# A helical minibinder at the tryptophan site of an RCK domain

A tryptophan, with its broad aromatic ring, is the landmark of this site on the RCK N-terminal domain-containing protein from Bacteroidota. Around it lie acidic side chains, lysines and a loop carrying a threonine and a cysteine. An 85-residue minibinder meets this surface with its second and fourth helices. The structures and binding effects described here are all inferred by computation, and none has been observed in an experiment.

Target sequence, possibly one domain of the full protein: MQYNLTVAILGAGSEVGQLIAQKIALKYPLLLMDNSEEKLNQVKELVVKNHPTAQVEMVVCSKDASWEGDIIIIAADQIGEQEAIATKINEVTTCKTVIQIKQASSDTVTLQNILPYSKFISVDWAITAAIVEGNDESSLSITGEIVQLCGLKPIFKKSLI

Starting binder: SSNLTAEELKEEMEEFMEELGYTNLEEVVELARKLVRGEYKNDPNPEPFAYLIEFAKEYYGGDYEEFHNDLMHLAVREERKERRQ

Folding the sequences together gives this model.
């Protein structure tokens, strides 16, 4: 078991990405990546303002963030952006926990087909609860903790393969 | 599970790199990734894979995923110690 896990948030400028960054910053060192430099600066500034002792770094590209991070959260707003991110990080996320945040509608496009070698978790993010689905027990547990830190009740579901 | 400490793994991989002409741990992680994915079978250069397969058998019980994950964590830690170098 690792003593100090680093979390990479890809699409950290999204509404849910910003919330996750704010809520977990005291527990995990963060690597923040977003295509909008302006949003990324705003997210880091807010996290550091609210949590001056947090370890937060901005990373230029998703591949570098995913190489360095232990847990990878894909939080971009749009499914097409999530698919582009997943394609870029495929090689460096072999055997890593990758968490897809399903934000808009119950879009059923699954990134798992793009990331067949990762420990893939999907999160259906609702108002008071989140459905956390995957087949790796440690990845489900860590994801549930993150969801709970964000103020939602995690509901666990094993993936069918 | 591995019987190696992180330092022992580092020493073994430094020896491997010196003998086979690699310059950093990221290159070794790429080789281990190919072991996990089965892609080594199509690689035109079999020598490094023969070495790493025997290494994984000896220290990881042939579990390429566990070997790869230990290497990846080691590589990231070494990069952090060097702080951008």
């Amino acid at each position: 078991m690792q003593y100090n896990l680093t979390v990479a948030i890809l699409g950290a400028g999204s509404e849910v990405g910003q919330l996750i960054a704010q809520k977990i910053a005291l527990k995990y060192p963060l690597l923040l990546m977003d295509n909008s430099e302006e949003k990324l600066n705003q997210v880091k500034e807010l996290v550091v303002k609210n949590h001056p002792t947090a370890q937060v770094e901005m990373v230029v590209c998703s591949k570098d963030a995913s190489w360095e991070g232990d847990i990878i959260i894909i939080a971009a707003d749009q499914i097409g952006e999530q698919e582009a991110i997943a394609t870029k990080i495929n090689e460096v996320t072999t055997c890593k926990t990758v968490i897809q945040i399903k934000q808009a509608s119950s879009d059923t496009v699954t990134l798992q087909n793009i990331l067949p070698y990762s420990k893939f978790i999907s999160v259906d993010w609702a108002i008071t609860a989140a459905i956390v689905e995957g087949n790796d027990e440690s990845s489900l547990s860590i994801t549930g903790e993150i969801v709970q830190l964000c103020g939602l009740k995690p509901i666990f579901k094993k993936s069918l393969i | 599970s591995s019987n190696l400490t992180a330092e022992e793994l580092k020493e073994e991989m430094e020896e491997f790199m010196e003998e086979l002409g690699y310059t950093n741990l990221e290159e070794v992680v790429e080789l281990a990734r190919k072991l996990v994915r089965g892609e080594y079978k199509n690689d035109p250069n079999p020598e490094p894979f023969a070495y790493l397969i025997e290494f994984a058998k000896e220290y990881y019980g042939g579990d390429y995923e566990e070997f790869h994950n230990d290497l990846m964590h080691l590589a990231v830690r070494e990069e952090r110690k060097e702080r951008r170098q």

In the starting model, binder residues E26, V29, A75, V76 and E79 surround the tryptophan, target W67. Binder R33, V36 and R37 face the target's stretch from N90 to C95, while binder E65 and R80 form salt bridges with target K119 and E68, respectively. In each round a script mutates the running best, and the variant is compared with it.

## W67 and the N90–C95 stretch

Round 1 makes A75V in binder helix 4, where the alanine's methyl group rests against target W67. The mutation is predicted to be deleterious, and the starting design remains the running best. The variant cannot be placed reliably on the target, so its contacts are unknown. One possibility is that a branched side chain needs more room than this spot beside the ring allows.

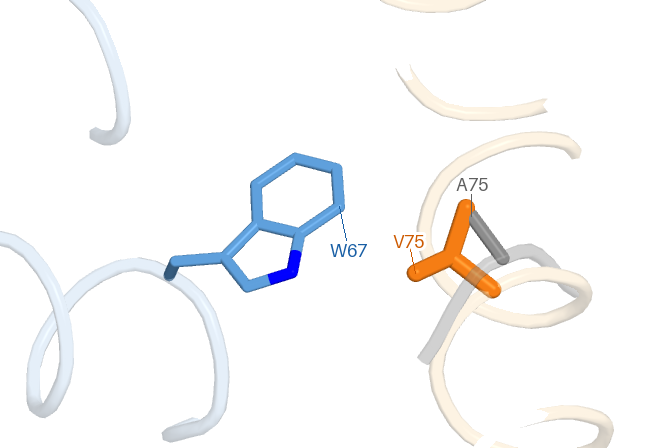
A75V beside target W67, with the variant laid onto the earlier design's pose, the old side chain in gray, the new one in orange and target residues in blue. These views use one predicted model apiece and draw its polar contacts as dashes; the text follows the consensus of the predictions, so the two can differ.

Round 2 reverses a charge in helix 2 with R37E. The arginine hydrogen-bonds to target N90, including its backbone, and to T94, and it leans on Y117. The prediction is deleterious and the mutation is dropped. No dependable pose emerges, but glutamate would bring a negative charge near target E91 and a backbone carbonyl, which is probably unfavorable.

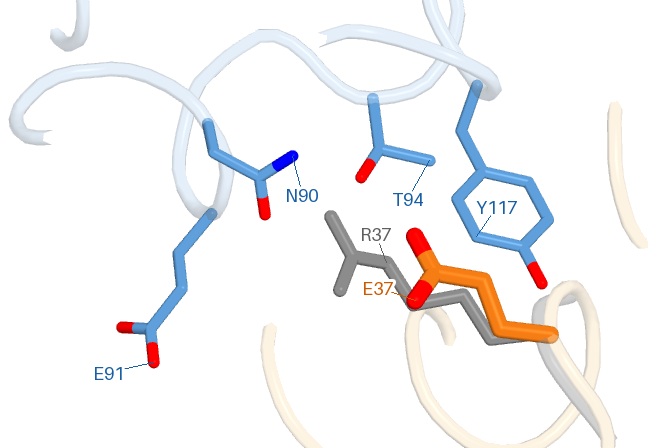
R37E laid onto the earlier design's pose, with target N90, E91, T94 and Y117.

In round 3, E26W replaces a helix 2 glutamate that lies against target W67. This is predicted to be deleterious, so it is not kept. The binding arrangement becomes uncertain. Aromatic rings can stack well, but a rigid indole may be harder to fit here than a flexible chain.

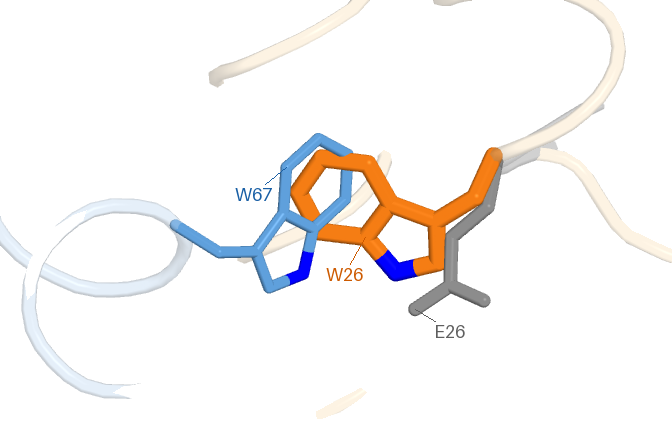
E26W laid onto the earlier design's pose, next to target W67.

Round 4 combines V36F/N69E. Binder V36, in helix 2, touches target T94 and C95, while binder N69, in helix 4, only grazes those residues and K119. Together they are predicted to be deleterious, and both are discarded. The model settles on no trustworthy complex. Phenylalanine might crowd the loop, but the effects of the two mutations cannot be separated.

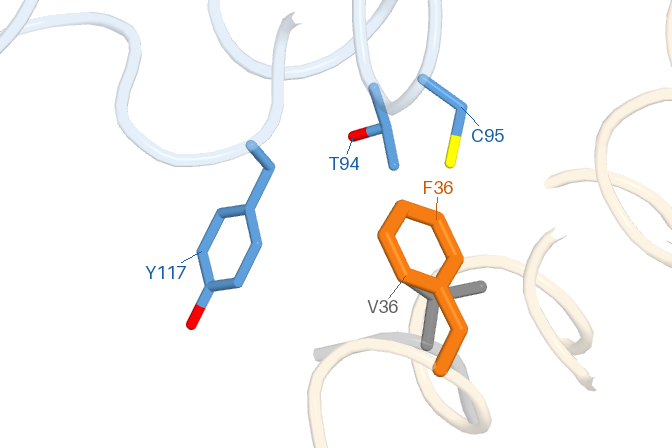
V36F laid onto the earlier design's pose, with target T94, C95 and Y117.

Round 5 introduces E79I in helix 4, where the glutamate both hydrogen-bonds to target W67 and lies against it. The change is predicted to be beneficial and becomes part of the running best. Isoleucine keeps the packing without the hydrogen bond, which suggests that a nonpolar neighbor suits the ring better than a carboxylate that must shed water to approach it.

Other contacts shift too. Binder R33 reaches target V92, and binder R83 pairs with target E57. Binder V29 leaves W67, R37 loses its bond to the N90 backbone, and H68 moves off T94.

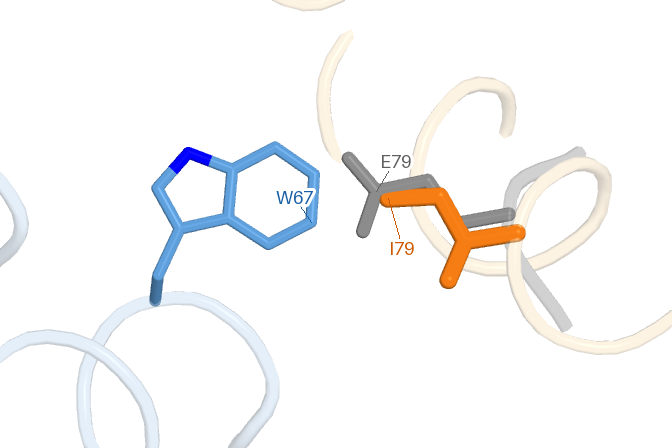
E79I and target W67.

Round 6 tests H68Q in helix 4, where the histidine now rests on target C95. A strongly deleterious effect is predicted, and histidine stays. The variant has no reliable pose to inspect. The flat imidazole may offer the loop a surface that a flexible amide does not.

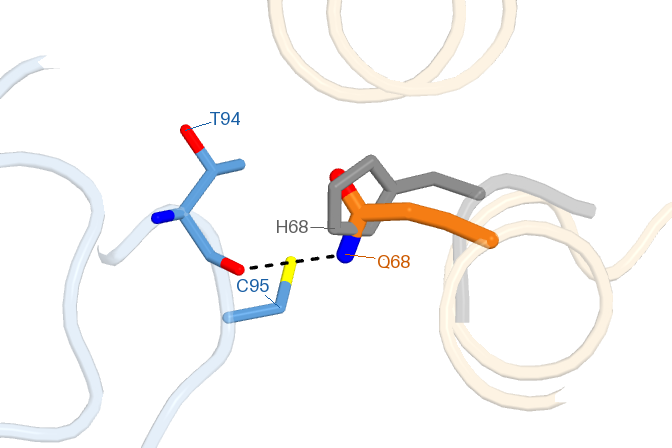
H68Q with target T94 and C95.

Round 7 makes E26K, exchanging the binder glutamate beside target W67 for a lysine. Predicted to be beneficial, it joins E79I in the running best. Lysine still lies against the ring. Binder R37 gains contact with target E91, and the bridge from binder R83 to target E57 disappears.

A positive charge plausibly suits both the electron-rich indole and the acidic residues of the site. Since tryptophan at this position was unfavorable, the gain seems to come from charge on a slender chain rather than from added bulk.

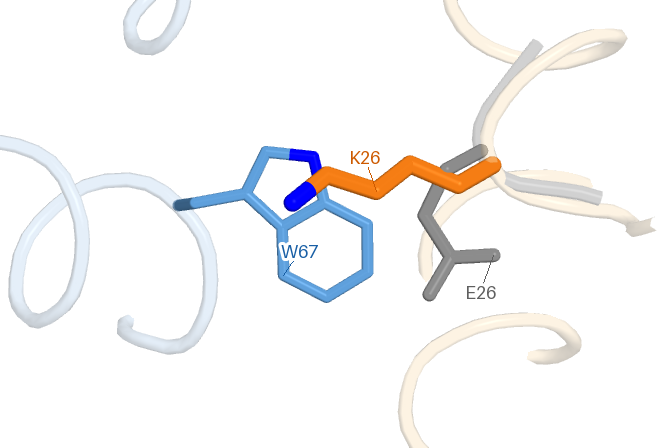
E26K and target W67.

## The polar surroundings of E68, T94 and K96

Round 8 applies R80Q in helix 4. The arginine hydrogen-bonds to target T6 and lies along target E68, forming a salt bridge with it. The mutation is predicted to be strongly deleterious and is rejected. Glutamine still hydrogen-bonds to E68, but the charge pairing and the link to T6 are gone. Binder R83 regains target E57, while binder R37 slips off E91. This position appears to need arginine's reach and charge, for which a neutral hydrogen bond is a poor substitute.

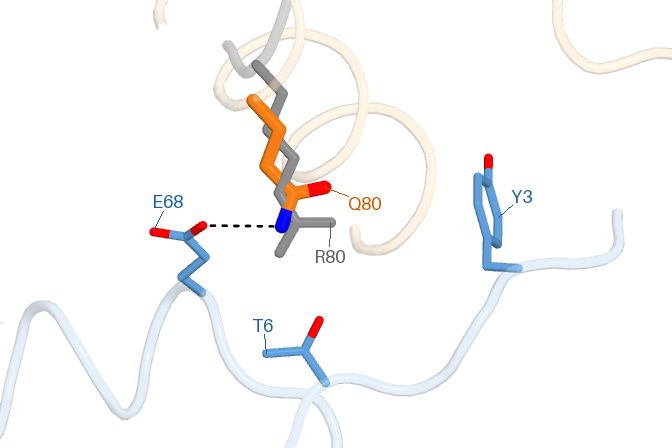
R80Q with target Y3, T6 and E68.

Round 9 brings R37I. At this stage the binder arginine touches target E91, T94 and Y117, and hydrogen-bonds to T94 and, through its own backbone, to Y117. The predicted effect is neutral, so the running best keeps arginine.

Isoleucine retains only the packing against Y117. Binder H68 picks up T94, while R33 loses V92 and V36 loses C95. A substantial nonpolar side chain against the tyrosine can apparently offset the lost polar contacts, without the negative charge that glutamate brought.

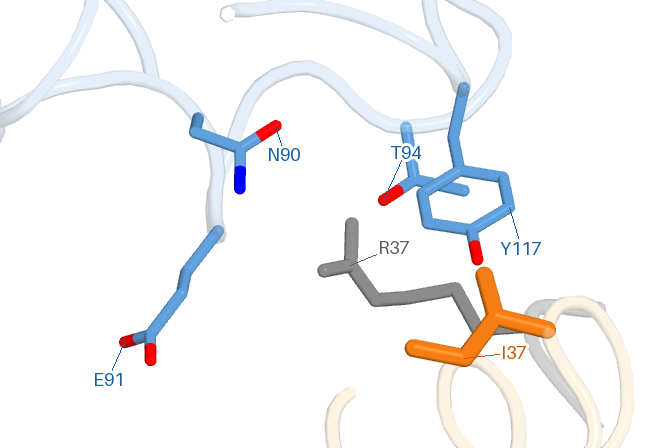
R37I with target N90, E91, T94 and Y117.

Round 10 pairs A56V/M72Y. Binder A56, in helix 3, has no lasting contact with the target, whereas M72, in helix 4, lies against target W67 and K96. The pair is predicted to be beneficial, and both mutations are carried forward.

Tyrosine keeps methionine's packing and adds hydrogen bonds to K96 and to the backbone of target W67, E68 and G69. Binder R33 shifts from E91 to the V92 backbone, close to the like-charged K96, and R37 also leaves E91. A ring tipped with a hydroxyl looks well matched to a spot that is partly nonpolar and partly backbone. However, V56, though still away from the target, could affect the binder's fold, and neither mutation is tested alone.

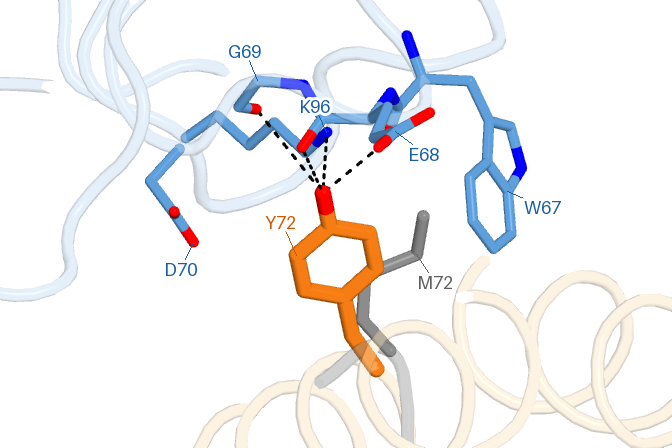
M72Y with target W67, E68, G69, D70 and K96.

Round 11 makes E30A in helix 2, where the glutamate just brushes target E91. The computed effect is beneficial, and alanine enters the running best. It makes no steady contact itself, but binder R33 returns to E91 and moves away from K96, while R37 hydrogen-bonds to N90 and settles against T94. Removing the acid probably eases repulsion with E91 and may free R33 to pair with it. A residue at the margin can thus matter through its neighbors.

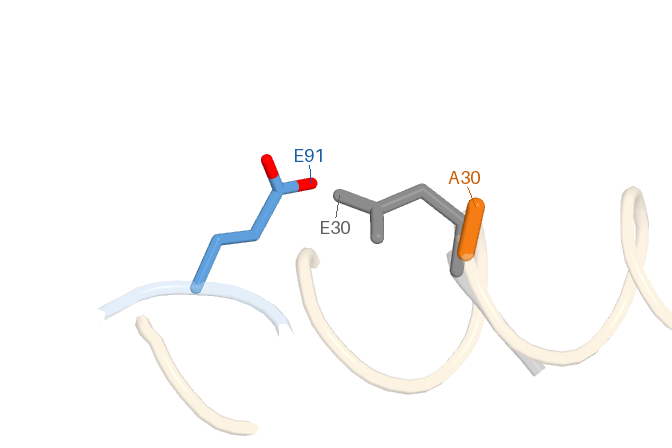
E30A near target E91.

## The target's N-terminal edge

Round 12 tries H73I in helix 4. The histidine touches target Y3 and hydrogen-bonds to target D70. This is predicted to be neutral and is not adopted. Isoleucine keeps the Y3 contact and gives up the hydrogen bond, while binder V76 gains target Y3 and E68, and binder R37 gains E91. The extra packing may balance the lost bond, or that bond may contribute little.

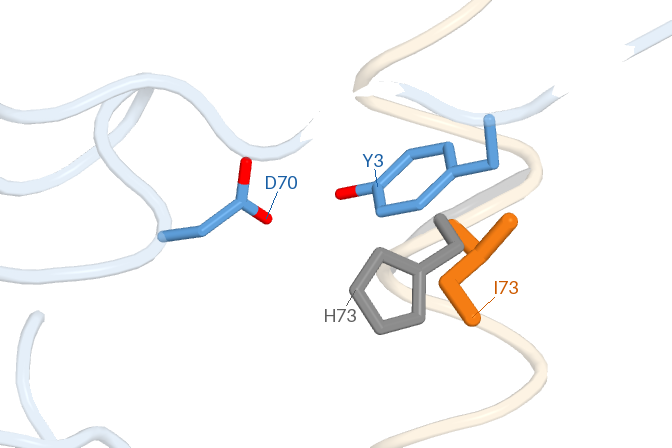
H73I with target Y3 and D70.

In round 13, A6E changes a helix 1 alanine that touches target M1. The prediction is again neutral, and the running best is unchanged. Glutamate makes no persistent contact with the target. Chain ends are often mobile, which may explain why losing the M1 contact costs so little.

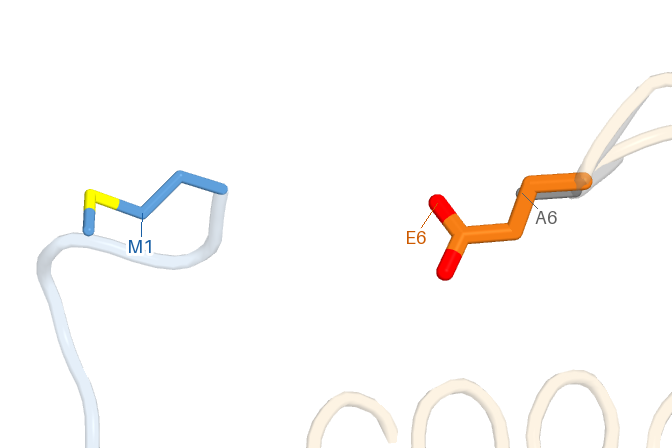
A6E near target M1.

## E91 and the T94–C95 loop

Round 14 combines R33F/H73I. Binder R33, in helix 2, forms a salt bridge with target E91, hydrogen-bonds to its backbone and lies against E91, V92 and T94. Binder H73 contacts target Y3 and D70 as before. The combination is predicted to be strongly deleterious, and neither mutation is kept.

Phenylalanine covers the same target residues and also reaches W67, but it cannot make arginine's polar bonds. I73 stays against Y3. Binder V76 gains target E68, and R80 adds hydrogen bonds to Y3 and the E68 backbone. Because H73I alone was neutral in this same design, R33F is the likely cause. Wider packing does not seem to make up for leaving E91 without its partner.

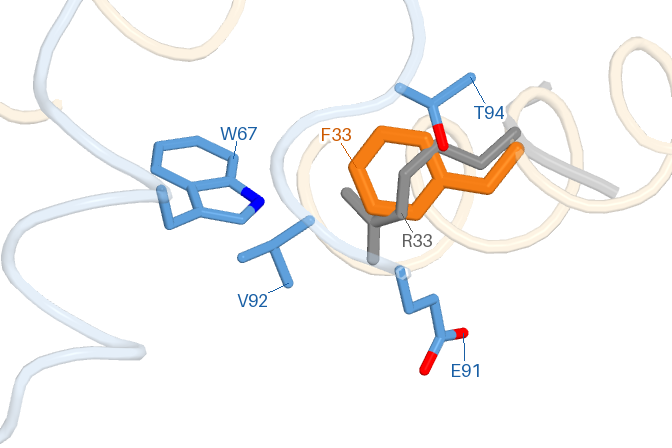
R33F with target W67, E91, V92 and T94.

Round 15 shortens a side chain with R37A. The binder arginine now hydrogen-bonds to target N90 and T94, rests on T94 and Y117, and bonds to Y117 through its own backbone. The predicted outcome is strongly deleterious, so arginine remains.

Alanine keeps only a contact with Y117. Binder R33 and H68 both gain contacts with T94, losing V92 and C95 respectively. Isoleucine was tolerated here, although in an earlier design, so the position seems to need either arginine's hydrogen bonds or enough nonpolar bulk to replace them. Alanine supplies neither.

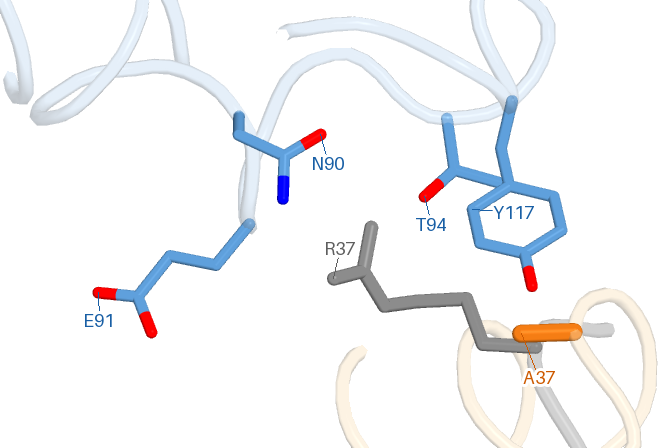
R37A with target N90, E91, T94 and Y117.

Round 16 repeats H68Q in the present running best, where the binder histidine still sits on target C95. It is predicted to be deleterious, though less severely than before, and is set aside. This time the model shows glutamine only skimming T94 and C95. Binder R33 drifts toward target V92 and the like-charged K96, and R37 trades contacts with N90 and T94 for the E91 backbone. The histidine may therefore help to hold the loop in register with both arginines.

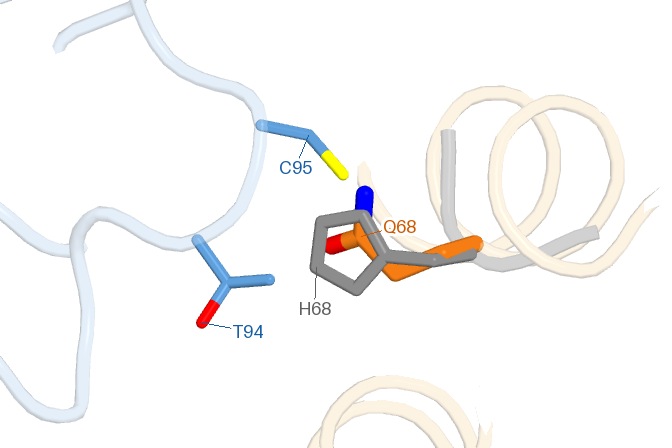
H68Q beside target T94 and C95.

Round 17 makes R33E, replacing the binder arginine that pairs with target E91 and touches V92 and T94. The reversal is predicted to be deleterious and is not carried forward. Glutamate touches only T94. Binder R37 loses its hydrogen bonds to N90 and Y117, and binder E65 loses its bridge to K119. New contacts, from binder D70, A75 and R80 to target Y3, W67 and E68 respectively, do not appear to compensate.

Like phenylalanine, glutamate cannot serve as a positive partner for E91. The contacts do not explain why this charge reversal fares less badly than R33F/H73I.

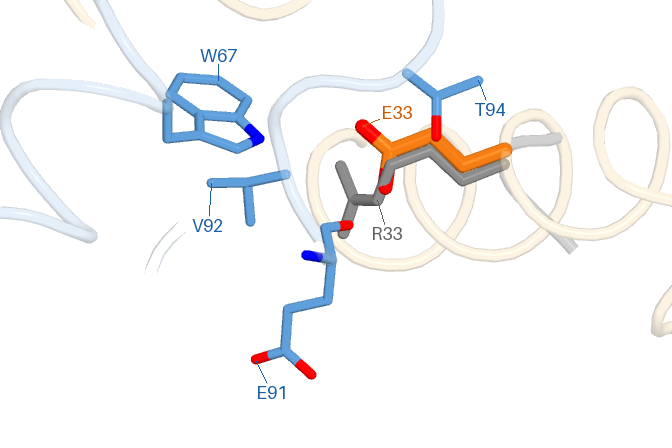
R33E with target W67, E91, V92 and T94.

## The whole interface

The best design overall is the one reached in round 11, carrying E26K/E30A/A56V/M72Y/E79I. It is predicted to be a large improvement on the start, and its interface is modelled with confidence.

Final binder: SSNLTAEELKEEMEEFMEELGYTNLKEVVALARKLVRGEYKNDPNPEPFAYLIEFVKEYYGGDYEEFHNDLYHLAVREIRKERRQ

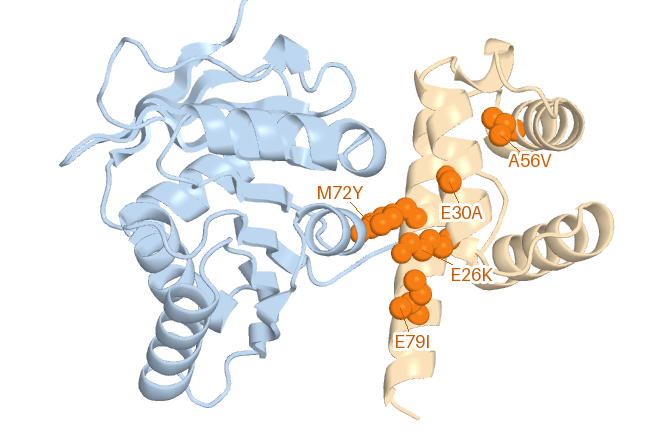
The whole final complex, with the target in pale blue, the binder in pale orange and the side chains that differ from the start as orange spheres.

Around target W67, the predictions favor a nonpolar isoleucine at binder position 79 and a slender, positive lysine at 26, with alanine kept at 75. Tyrosine at 72 combines packing on W67 with hydrogen bonds to the nearby backbone and K96, although its predicted benefit is known only together with A56V.

On the polar parts of the site, they favor arginine at binder positions 33 and 80, paired with target E91 and E68. Position 37 does well with arginine, tolerated isoleucine against target Y117 in an earlier design, and fares poorly with alanine. Histidine is preferred to glutamine at binder 68, beside target C95. Binder V36 and E65 keep their contacts with the loop and K119, but neither is tested alone. Positions 6 and 73, at the target's N-terminal edge, accept the substitutions tried.

The predictions argue against acidic side chains at binder positions 26, 30, 33, 37 and 79, which face the tryptophan or the region around E91. They also disfavor extra bulk beside the ring, such as valine at 75 or tryptophan at 26, and the replacement of either R33 or R80 with an uncharged side chain that leaves a target glutamate without that partner.